Student: The target is a colicin immunity protein, or possibly one domain of it: MADYNSFVLEAIKIIFADNNKEFIKEICEPLINILCIEEYYSATGIYNYDDADEQTELLKNALRDYKMAH

The starting binder is a nanobody: DVQLVESGGGLVQPGGSLRLSCAASGFTDSILLMGWFRQAPGKEREFIGAIIVSVGSTYYAVSEKGRFTISRDNSKNTLYLQMNSLRPEDTAVYYCAALQVWYDGGELNSKVYWGQGTLVTVSS

In silico complex, binder last:
């Protein structure tokens, strides 16, 4: 949970710095899903670790692809 | 479309405090994130922090060192930046930004909006 916060912070910076919709979509989708997992946890006390791990990997991959293209 | 209007900038002495406001108007229902940036003369725009609108969680750049606090008033669609212990190095134009996200036909769409900026000058 603390580890993925750095990826969330990096994603936020990229989203506001770049208007390229293709890369923003690839970053936004896992980011939105991570935030939904956090919202569900806040509301219910249930944390879906498998979904969180999957979305974190997708976010990491999207950030890597962005850096390679830029 | 979303419009963002910053206010609250001005001249403040070192060690002082200042609260910036960013009023959002227009079609604001699908805003996912709002954030604060600043740009000092001759420097690149710097991220300060952001708030996740739906849950109120905040993320800060490491460099802010706990002097700045982001908050939001849901009833007024207004984002705030509370700045304490101000230093001459904090002199910059401060910008509000928002990310709008929506689905259209199952496709994710996004748009970034920026305010005009508000000048903060920290000087004796």
């Amino acid at each position: 949970m603390a580890d993925y916060n750095s990826f969330v912070l990096e994603a936020i910076k990229i989203i506001f710095a770049d208007n390229n919709k293709e890369f923003i979509k690839e970053i936004c989708e896992p980011l939105i899903n991570i935030l939904c997992i956090e919202e569900y946890y806040s509301a219910t006390g249930i944390y879906n670790y498998d979904d969180a791990d999957e979305q974190t990997e997708l976010l990491k991959n999207a950030l890597r692809d962005y850096k390679m293209a830029h | 479309d979303v419009q963002l209007v910053e206010s609250g900038g001005g001249l403040v002495q070192p060690g002082g405090s200042l609260r910036l406001s960013c009023a959002a108007s227009g079609f604001t229902d699908s805003i996912l994130l709002m954030g604060w940036f600043r740009q000092a003369p001759g420097k690149e725009r710097e991220f300060i922090g952001a708030i996740i609108v739906s849950v109120g969680s905040t993320y800060y750049a490491v460099s802010e060192k706990g002097r700045f606090t982001i908050s939001r008033d849901n009833s007024k669609n207004t984002l705030y930046l509370q700045m304490n212990s101000l230093r001459p190095e904090d002199t910059a134009v401060y910008y509000c930004a928002a990310l709008q996200v929506w689905y259209d036909g199952g496709e994710l769409n996004s748009k970034v909006y920026w305010g005009q900026g508000t000048l903060v000058t920290v000087s004796s």

Where do they meet?

Tutor: On a helical face of the target, where hydrophobic Ile12, Ile15, Phe16, Cys28, Ile32 and Leu35 lie near charged Lys25, Glu29 and Glu39. The binder uses all three CDR loops, plus framework Phe37, Phe47 and Trp114. Numbering is sequential along each chain, not an antibody scheme. Every structure and binding outcome here is computed, and none is confirmed by measurement. Each mutant is built on the best design so far, the reference, and compared with it.

Student: How would you characterise the effect of L108F with S110F?

Tutor: Favourable: predicted binding improves, and this becomes the reference. In CDR3, Ser110 only grazes the target, whereas Phe110 lies against target Asn19, Lys21 and Ile24. Position 108 shifts from target Glu29 and Ile32 toward Ile24, gaining a backbone hydrogen bond to Lys21. The rings plausibly bury more surface, though neither can be credited alone.

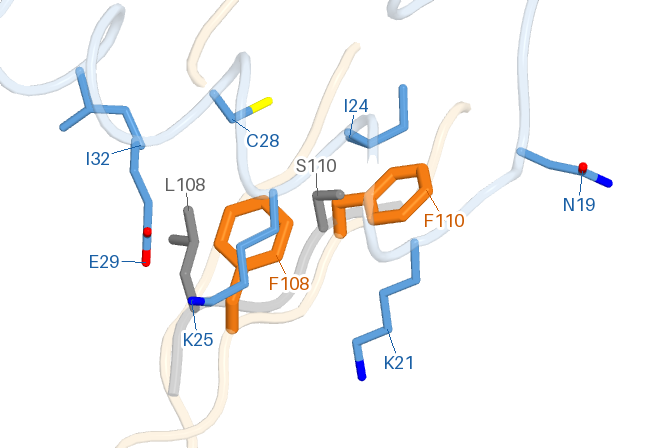
L108F and S110F near target Lys21, Ile24 and Cys28, with old side chains gray, new ones orange and target residues blue. Here and below, any dashes link polar atoms that lie close in one sampled model; the text counts only contacts that most of the models share.

Student: True or false: I52A, Y59F and Y103W would favour binding.

Tutor: False; predicted binding is about the same, so the reference stays. Binder Ala52 still reaches target Leu35, and Phe59 still covers target Val8 and Ile12. Position 103 trades a hydrogen bond to target Glu29 for contact with Ile32. The changes may be tolerated, or may offset one another.

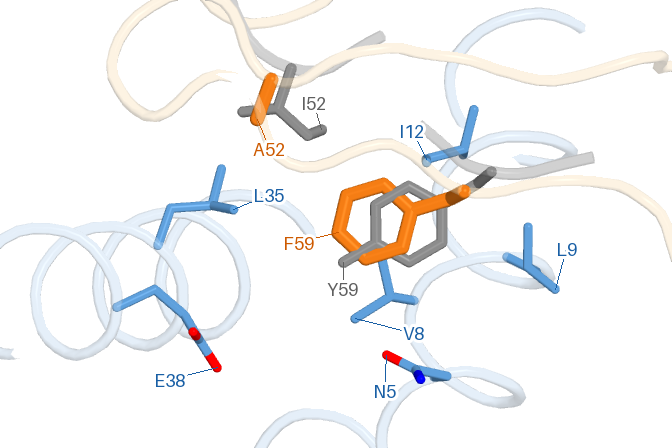
Y59F and I52A with target Val8, Leu9, Ile12 and Leu35.

Student: What would you expect A98I, E107W and N109V to do?

Tutor: Probably weaken binding greatly, so they are dropped. Binder Glu107 and Asn109 hold target Lys21 through a salt bridge and a hydrogen bond. Their replacements keep neither: Trp107 rests on target Lys25, and Val109 has no lasting partner. Position 98 remains marginal. Losing those polar links, as neighbouring CDR3 contacts rearrange, may explain the fall.

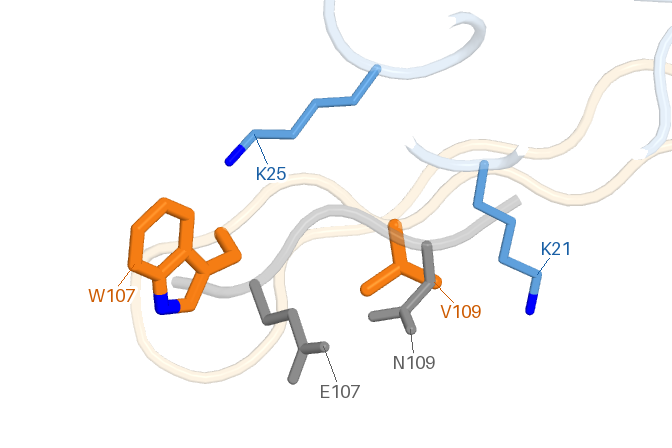
E107W and N109V beside target Lys21 and Lys25.

Student: What is the effect of L33I, L99F and V112T?

Tutor: Modelled binding improves, and all three enter the reference. Binder Leu99 touches target Ile15 and Phe16; Phe99 keeps both and extends to Ile24 and Cys28. Binder Ile33 and Thr112 retain their predecessors' partners, including target Phe16. Fuller coverage of this hydrophobic patch is a plausible reason, although L99F is not isolated.

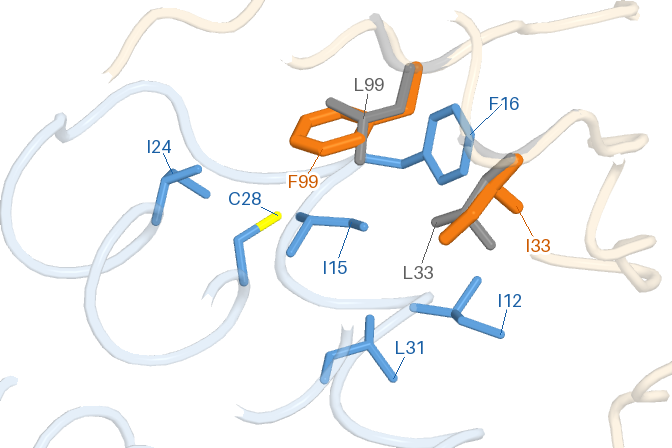
L99F and L33I among target Ile12, Ile15, Phe16, Ile24 and Cys28.

Student: Is it true that A50L with A98L would favour binding?

Tutor: No, they are predicted to weaken it and are not kept. Binder Leu50 meets target Ile12 just as alanine does, and Leu98 still only brushes target Phe16. Meanwhile binder Leu32 loses target Ile32. The extra bulk finds no new partner and may disturb the fit.

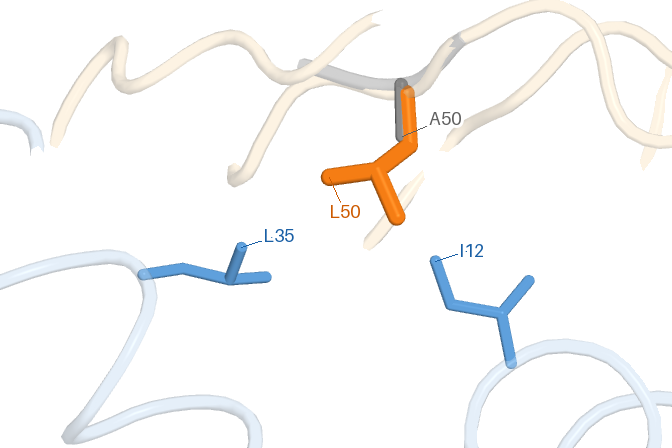
A50L near target Ile12 and Leu35, with the old binder laid onto the new pose.

Student: What might F99N, N109Q and F110L do to binding strength?

Tutor: Probably lower it; the reference stands. Small, polar Asn99 retains only target Phe16, and Leu110 only target Ile24. Position 109 hardly reaches target Lys21 with either amide, and binder Glu107 loses its salt bridge to that lysine. The surface uncovered by removing both rings seems the likeliest cost.

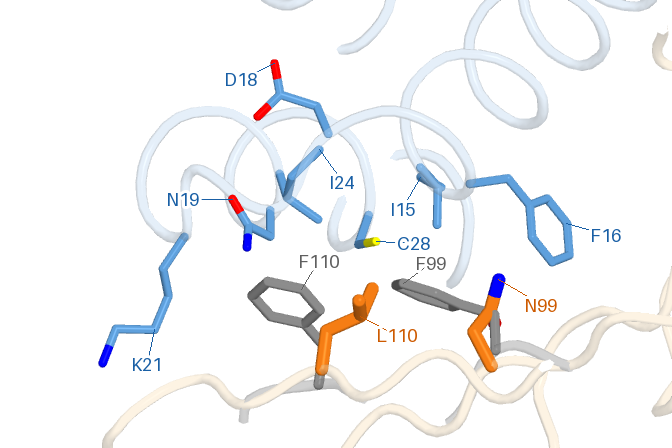
F110L and F99N with target Ile15, Phe16, Lys21, Ile24 and Cys28.

Student: How would you describe the effect of I33H, Y59E and F108I?

Tutor: Strongly unfavourable in the prediction, so they are discarded. The mutant has no reliable modelled placement, leaving its contacts unknown. In the reference, binder Ile33 covers target Ile12 and Phe16, Tyr59 covers Val8 and Ile12, and Phe108 covers Ile24 and Cys28. Burying polar or charged groups on such surfaces is usually costly, but that explanation is conjecture here.

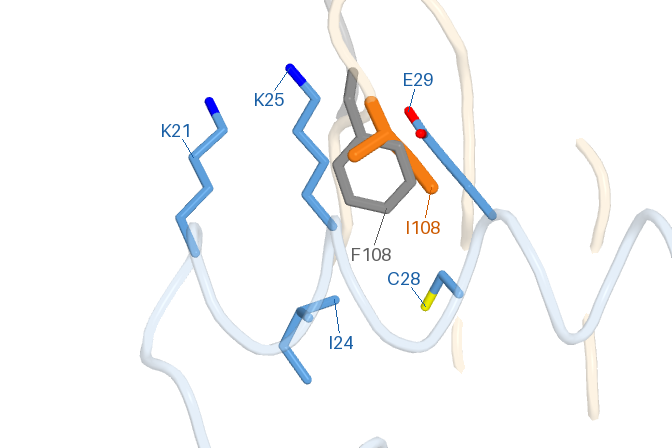
F108I with target Lys21, Ile24, Lys25 and Cys28.

Student: True or false: F99V, F108L and F110L would improve on the reference.

Tutor: False; computed binding weakens, and the phenylalanines stay. Binder Val99 cannot reach target Ile24 or Cys28. Leu108 loses the backbone hydrogen bond to target Lys21 and moves toward Glu29 and Ile32, while Leu110 gives up target Asn19 and Lys21. All the replacements are hydrophobic, which suggests that size and shape matter too.

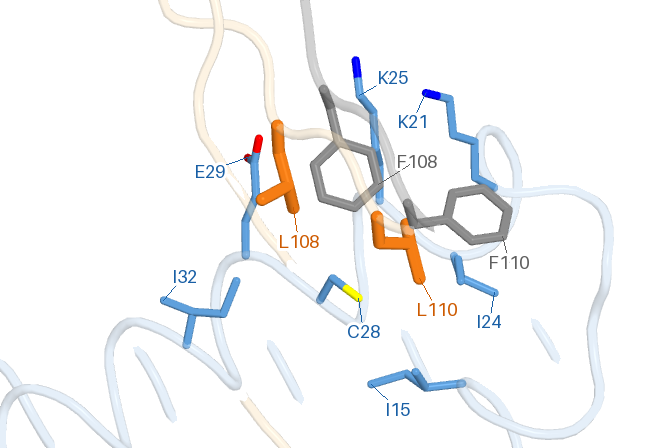
F108L and F110L among target Lys21, Ile24, Cys28, Glu29 and Ile32.

Student: What do you expect from S54Y, Y59W and F108Y?

Tutor: Probably weaker binding, so none is retained. Binder Tyr54 gains packing against target Glu39, but Trp59 exchanges target Ile12 for Leu9. Tyr108 leaves the target stretch from Lys21 to Cys28 and touches only Ile32. These larger side chains may displace useful contacts; binder Ala50 also loses target Ile12.

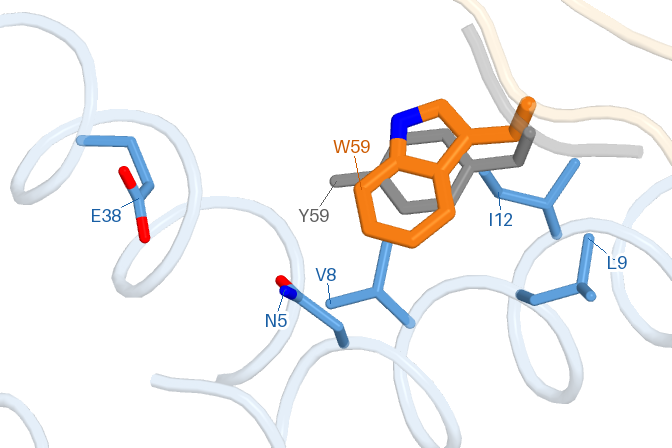
Y59W beside target Asn5, Val8, Leu9 and Ile12.

Student: Characterise the effect of V55T, N109G and K111E.

Tutor: Favourable: binding is expected to improve, making this the reference. Binder Lys111 has no stable partner, but Glu111 forms a salt bridge with target Lys21, so charge complementarity may contribute. Thr55 stays against target Glu39, and Gly109 gives up only a glancing contact. Elsewhere, binder Phe99 swaps target Ile24 for Ile32, and binder Tyr103 loses its hydrogen bond to target Glu29.

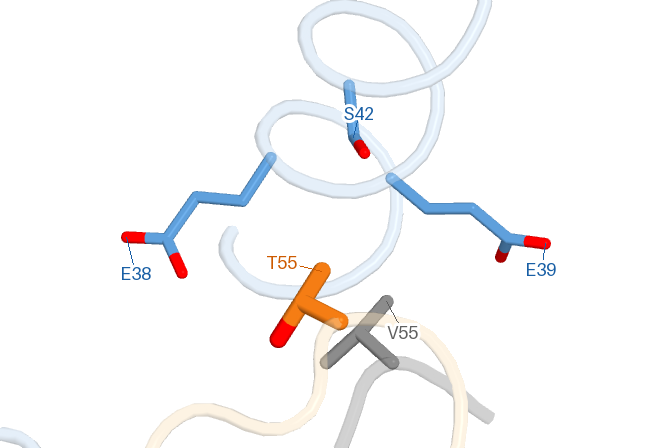
V55T near target Glu38, Glu39 and Ser42.

Student: True or false: S30R, Y103D and F108H would favour binding.

Tutor: True, by prediction, and they are carried forward. In CDR1, Arg30 makes a salt bridge to target Glu39, where serine has no steady contact. Binder Phe108 by now touches only target Ile32; His108 keeps that and hydrogen bonds to Glu29 through backbone and side chain. Position 103 stays off the target. Pairing with these acidic residues probably helps, though the contributions cannot be separated.

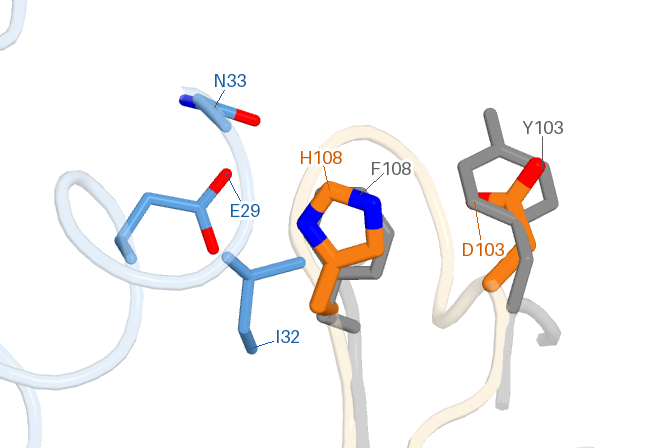
F108H and Y103D with target Glu29, Ile32 and Asn33.

Student: What would R30S, F110L and T112V do, if anything?

Tutor: Probably weaken binding, leaving the reference unchanged. Binder Ser30 loses the bridge to target Glu39. Leu110 keeps target Lys21 and Cys28 but lacks phenylalanine's contacts with Ile24 and Lys25, and its backbone hydrogen bond to Lys21. Val112 meets target Phe16 as threonine does, so the losses at 30 and 110 look more relevant.

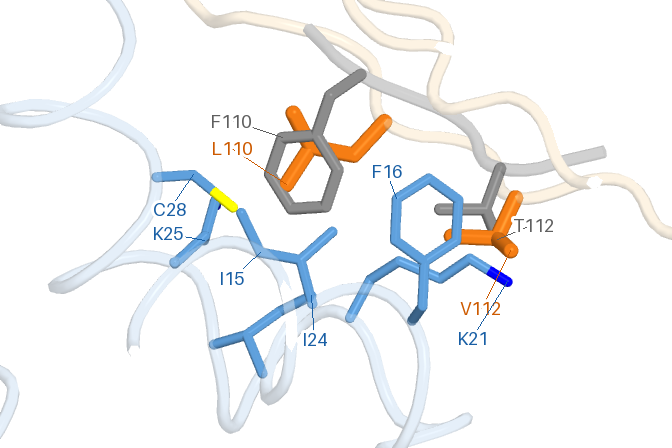
F110L and T112V among target Phe16, Lys21, Ile24, Lys25 and Cys28.

Student: How do T55K, F99V and F110I affect binding?

Tutor: Predicted binding suffers greatly, and they are set aside. Binder Lys55 gains a salt bridge to target Glu38, but Val99 loses target Cys28 and Ile32, and Ile110 retains only Cys28. Binder His108 also loses its hold on target Glu29. A new charge pair apparently cannot make up for so much lost CDR3 contact.

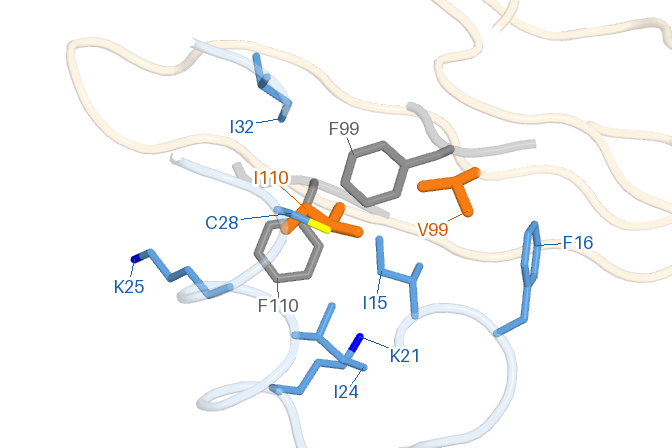
F110I and F99V with target Ile15, Phe16, Lys21, Cys28 and Ile32.

Student: Would it be true to say S54Q, G106N and E111Q favour binding?

Tutor: No; computed binding is essentially unaffected, and the reference holds. Binder Gln54 keeps target Glu39, and Asn106, like glycine, only skims target Glu29. Gln111 replaces the salt bridge to target Lys21 with a hydrogen bond, suggesting that a neutral polar partner can serve there too.

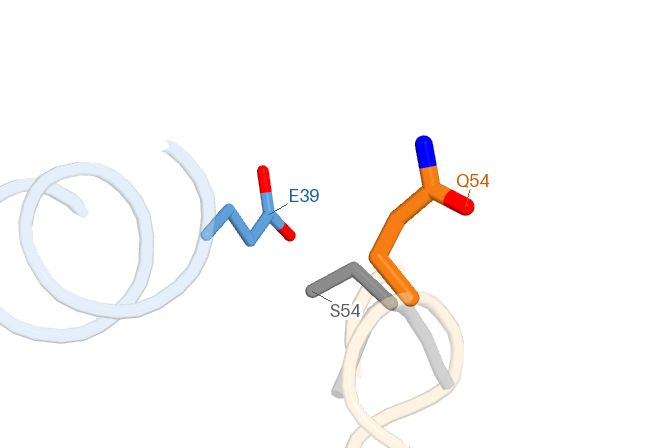
S54Q beside target Glu39.

Student: What would you expect of T55N with G106R?

Tutor: Probably a loss of binding strength, so neither is adopted. Binder Thr55 sits against target Glu38 and Glu39, whereas Asn55 makes only faint contact with Glu38 and Ser42. Arg106 forms no lasting pair with target Glu29 despite its opposite charge. Poorer packing at 55 may contribute, but the contacts explain little more.

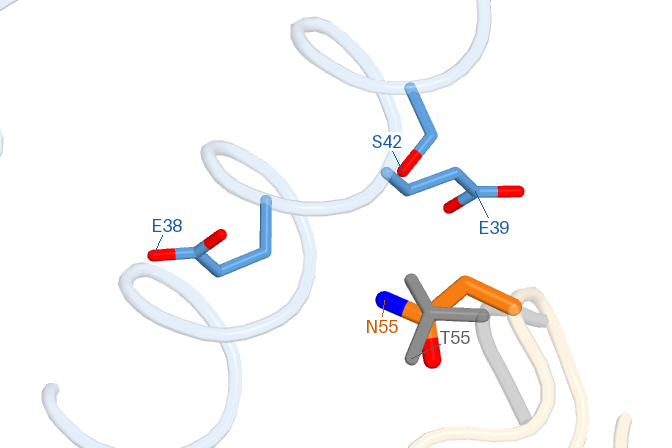
T55N near target Glu38, Glu39 and Ser42.

Student: How would you characterise I52M, F99V and H108N?

Tutor: Very unfavourable for modelled binding; the reference remains. Binder Met52 keeps target Leu35, and Asn108 preserves the hydrogen bonding to target Glu29, though with less packing. Val99, however, retains only target Phe16, and binder Phe110 loses its backbone hydrogen bond to target Lys21. The missing ring at 99 is again a suspect.

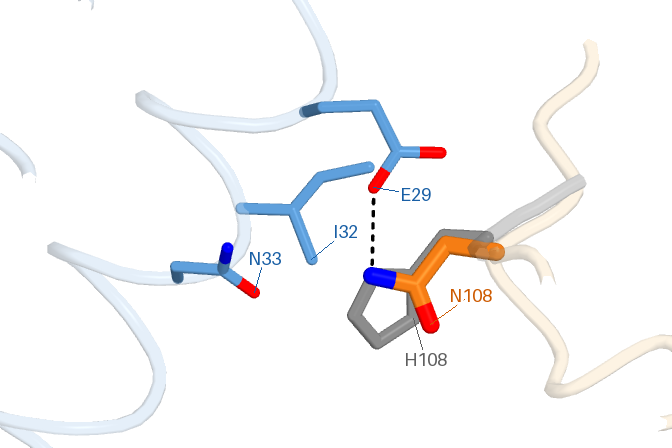
H108N with target Glu29, Ile32 and Asn33.

Student: True or false: R30I, S54K and H108Y would favour binding.

Tutor: False; they are predicted to weaken it and are left out. Binder Ile30 loses the salt bridge to target Glu39, although Lys54 supplies another. Tyr108 touches target Ile32 but lacks histidine's bonds to Glu29. That loss may be the cost, or the relocated bridge may be a poorer substitute.

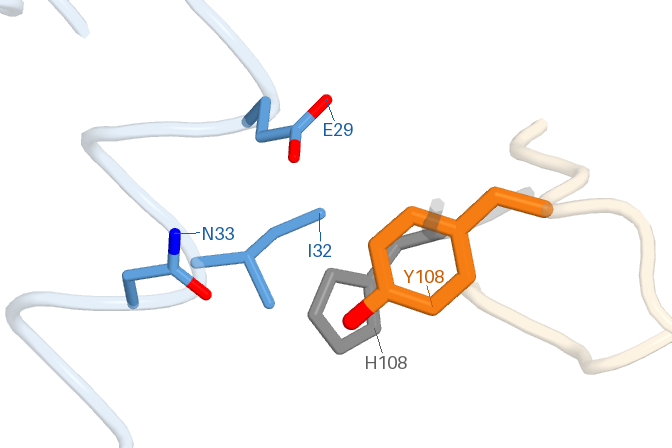
H108Y with target Glu29, Ile32 and Asn33.

Student: Which design comes out best overall?

Tutor: The one carrying S30R, L33I, V55T, L99F, Y103D, L108H, N109G, S110F, K111E and V112T. It is predicted to bind far better than the start, with a confidently modelled interface. Its sequence is: DVQLVESGGGLVQPGGSLRLSCAASGFTDRILIMGWFRQAPGKEREFIGAIIVSTGSTYYAVSEKGRFTISRDNSKNTLYLQMNSLRPEDTAVYYCAAFQVWDDGGEHGFETYWGQGTLVTVSS

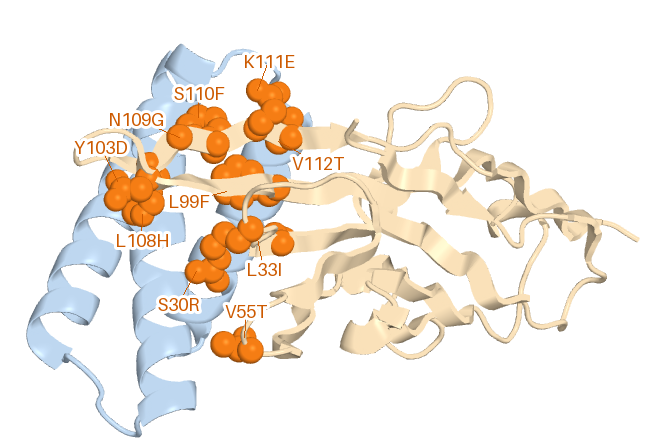
The whole final complex, with the target pale blue, the binder pale orange and side chains that differ from the start as orange spheres.

Student: So what does this target want from a binder?

Tutor: The predictions favour a broad hydrophobic centre with matched polar edges. Binder Ile33, Phe37, Phe47, Tyr59 and Trp114 cover the target helix bearing Ile12 and Phe16, while binder Leu32, Ile52 and Val101 cover target Ile32 and Leu35. In CDR3, they favour phenylalanine at 99, spanning target Ile15, Phe16, Cys28 and Ile32, and at 110, against target Lys21, Ile24, Lys25 and Cys28.

Around that centre, they favour binder Arg30 and Thr55 by target Glu39, His108 by target Glu29, and glutamate, or perhaps glutamine, at 111 by target Lys21. Because the changes come in groups, each preference is an inference. On that basis, avoid smaller side chains at 99 and 110, tyrosine at 108, added bulk at 50 and 98, and charged or strongly polar replacements at 33 and 59.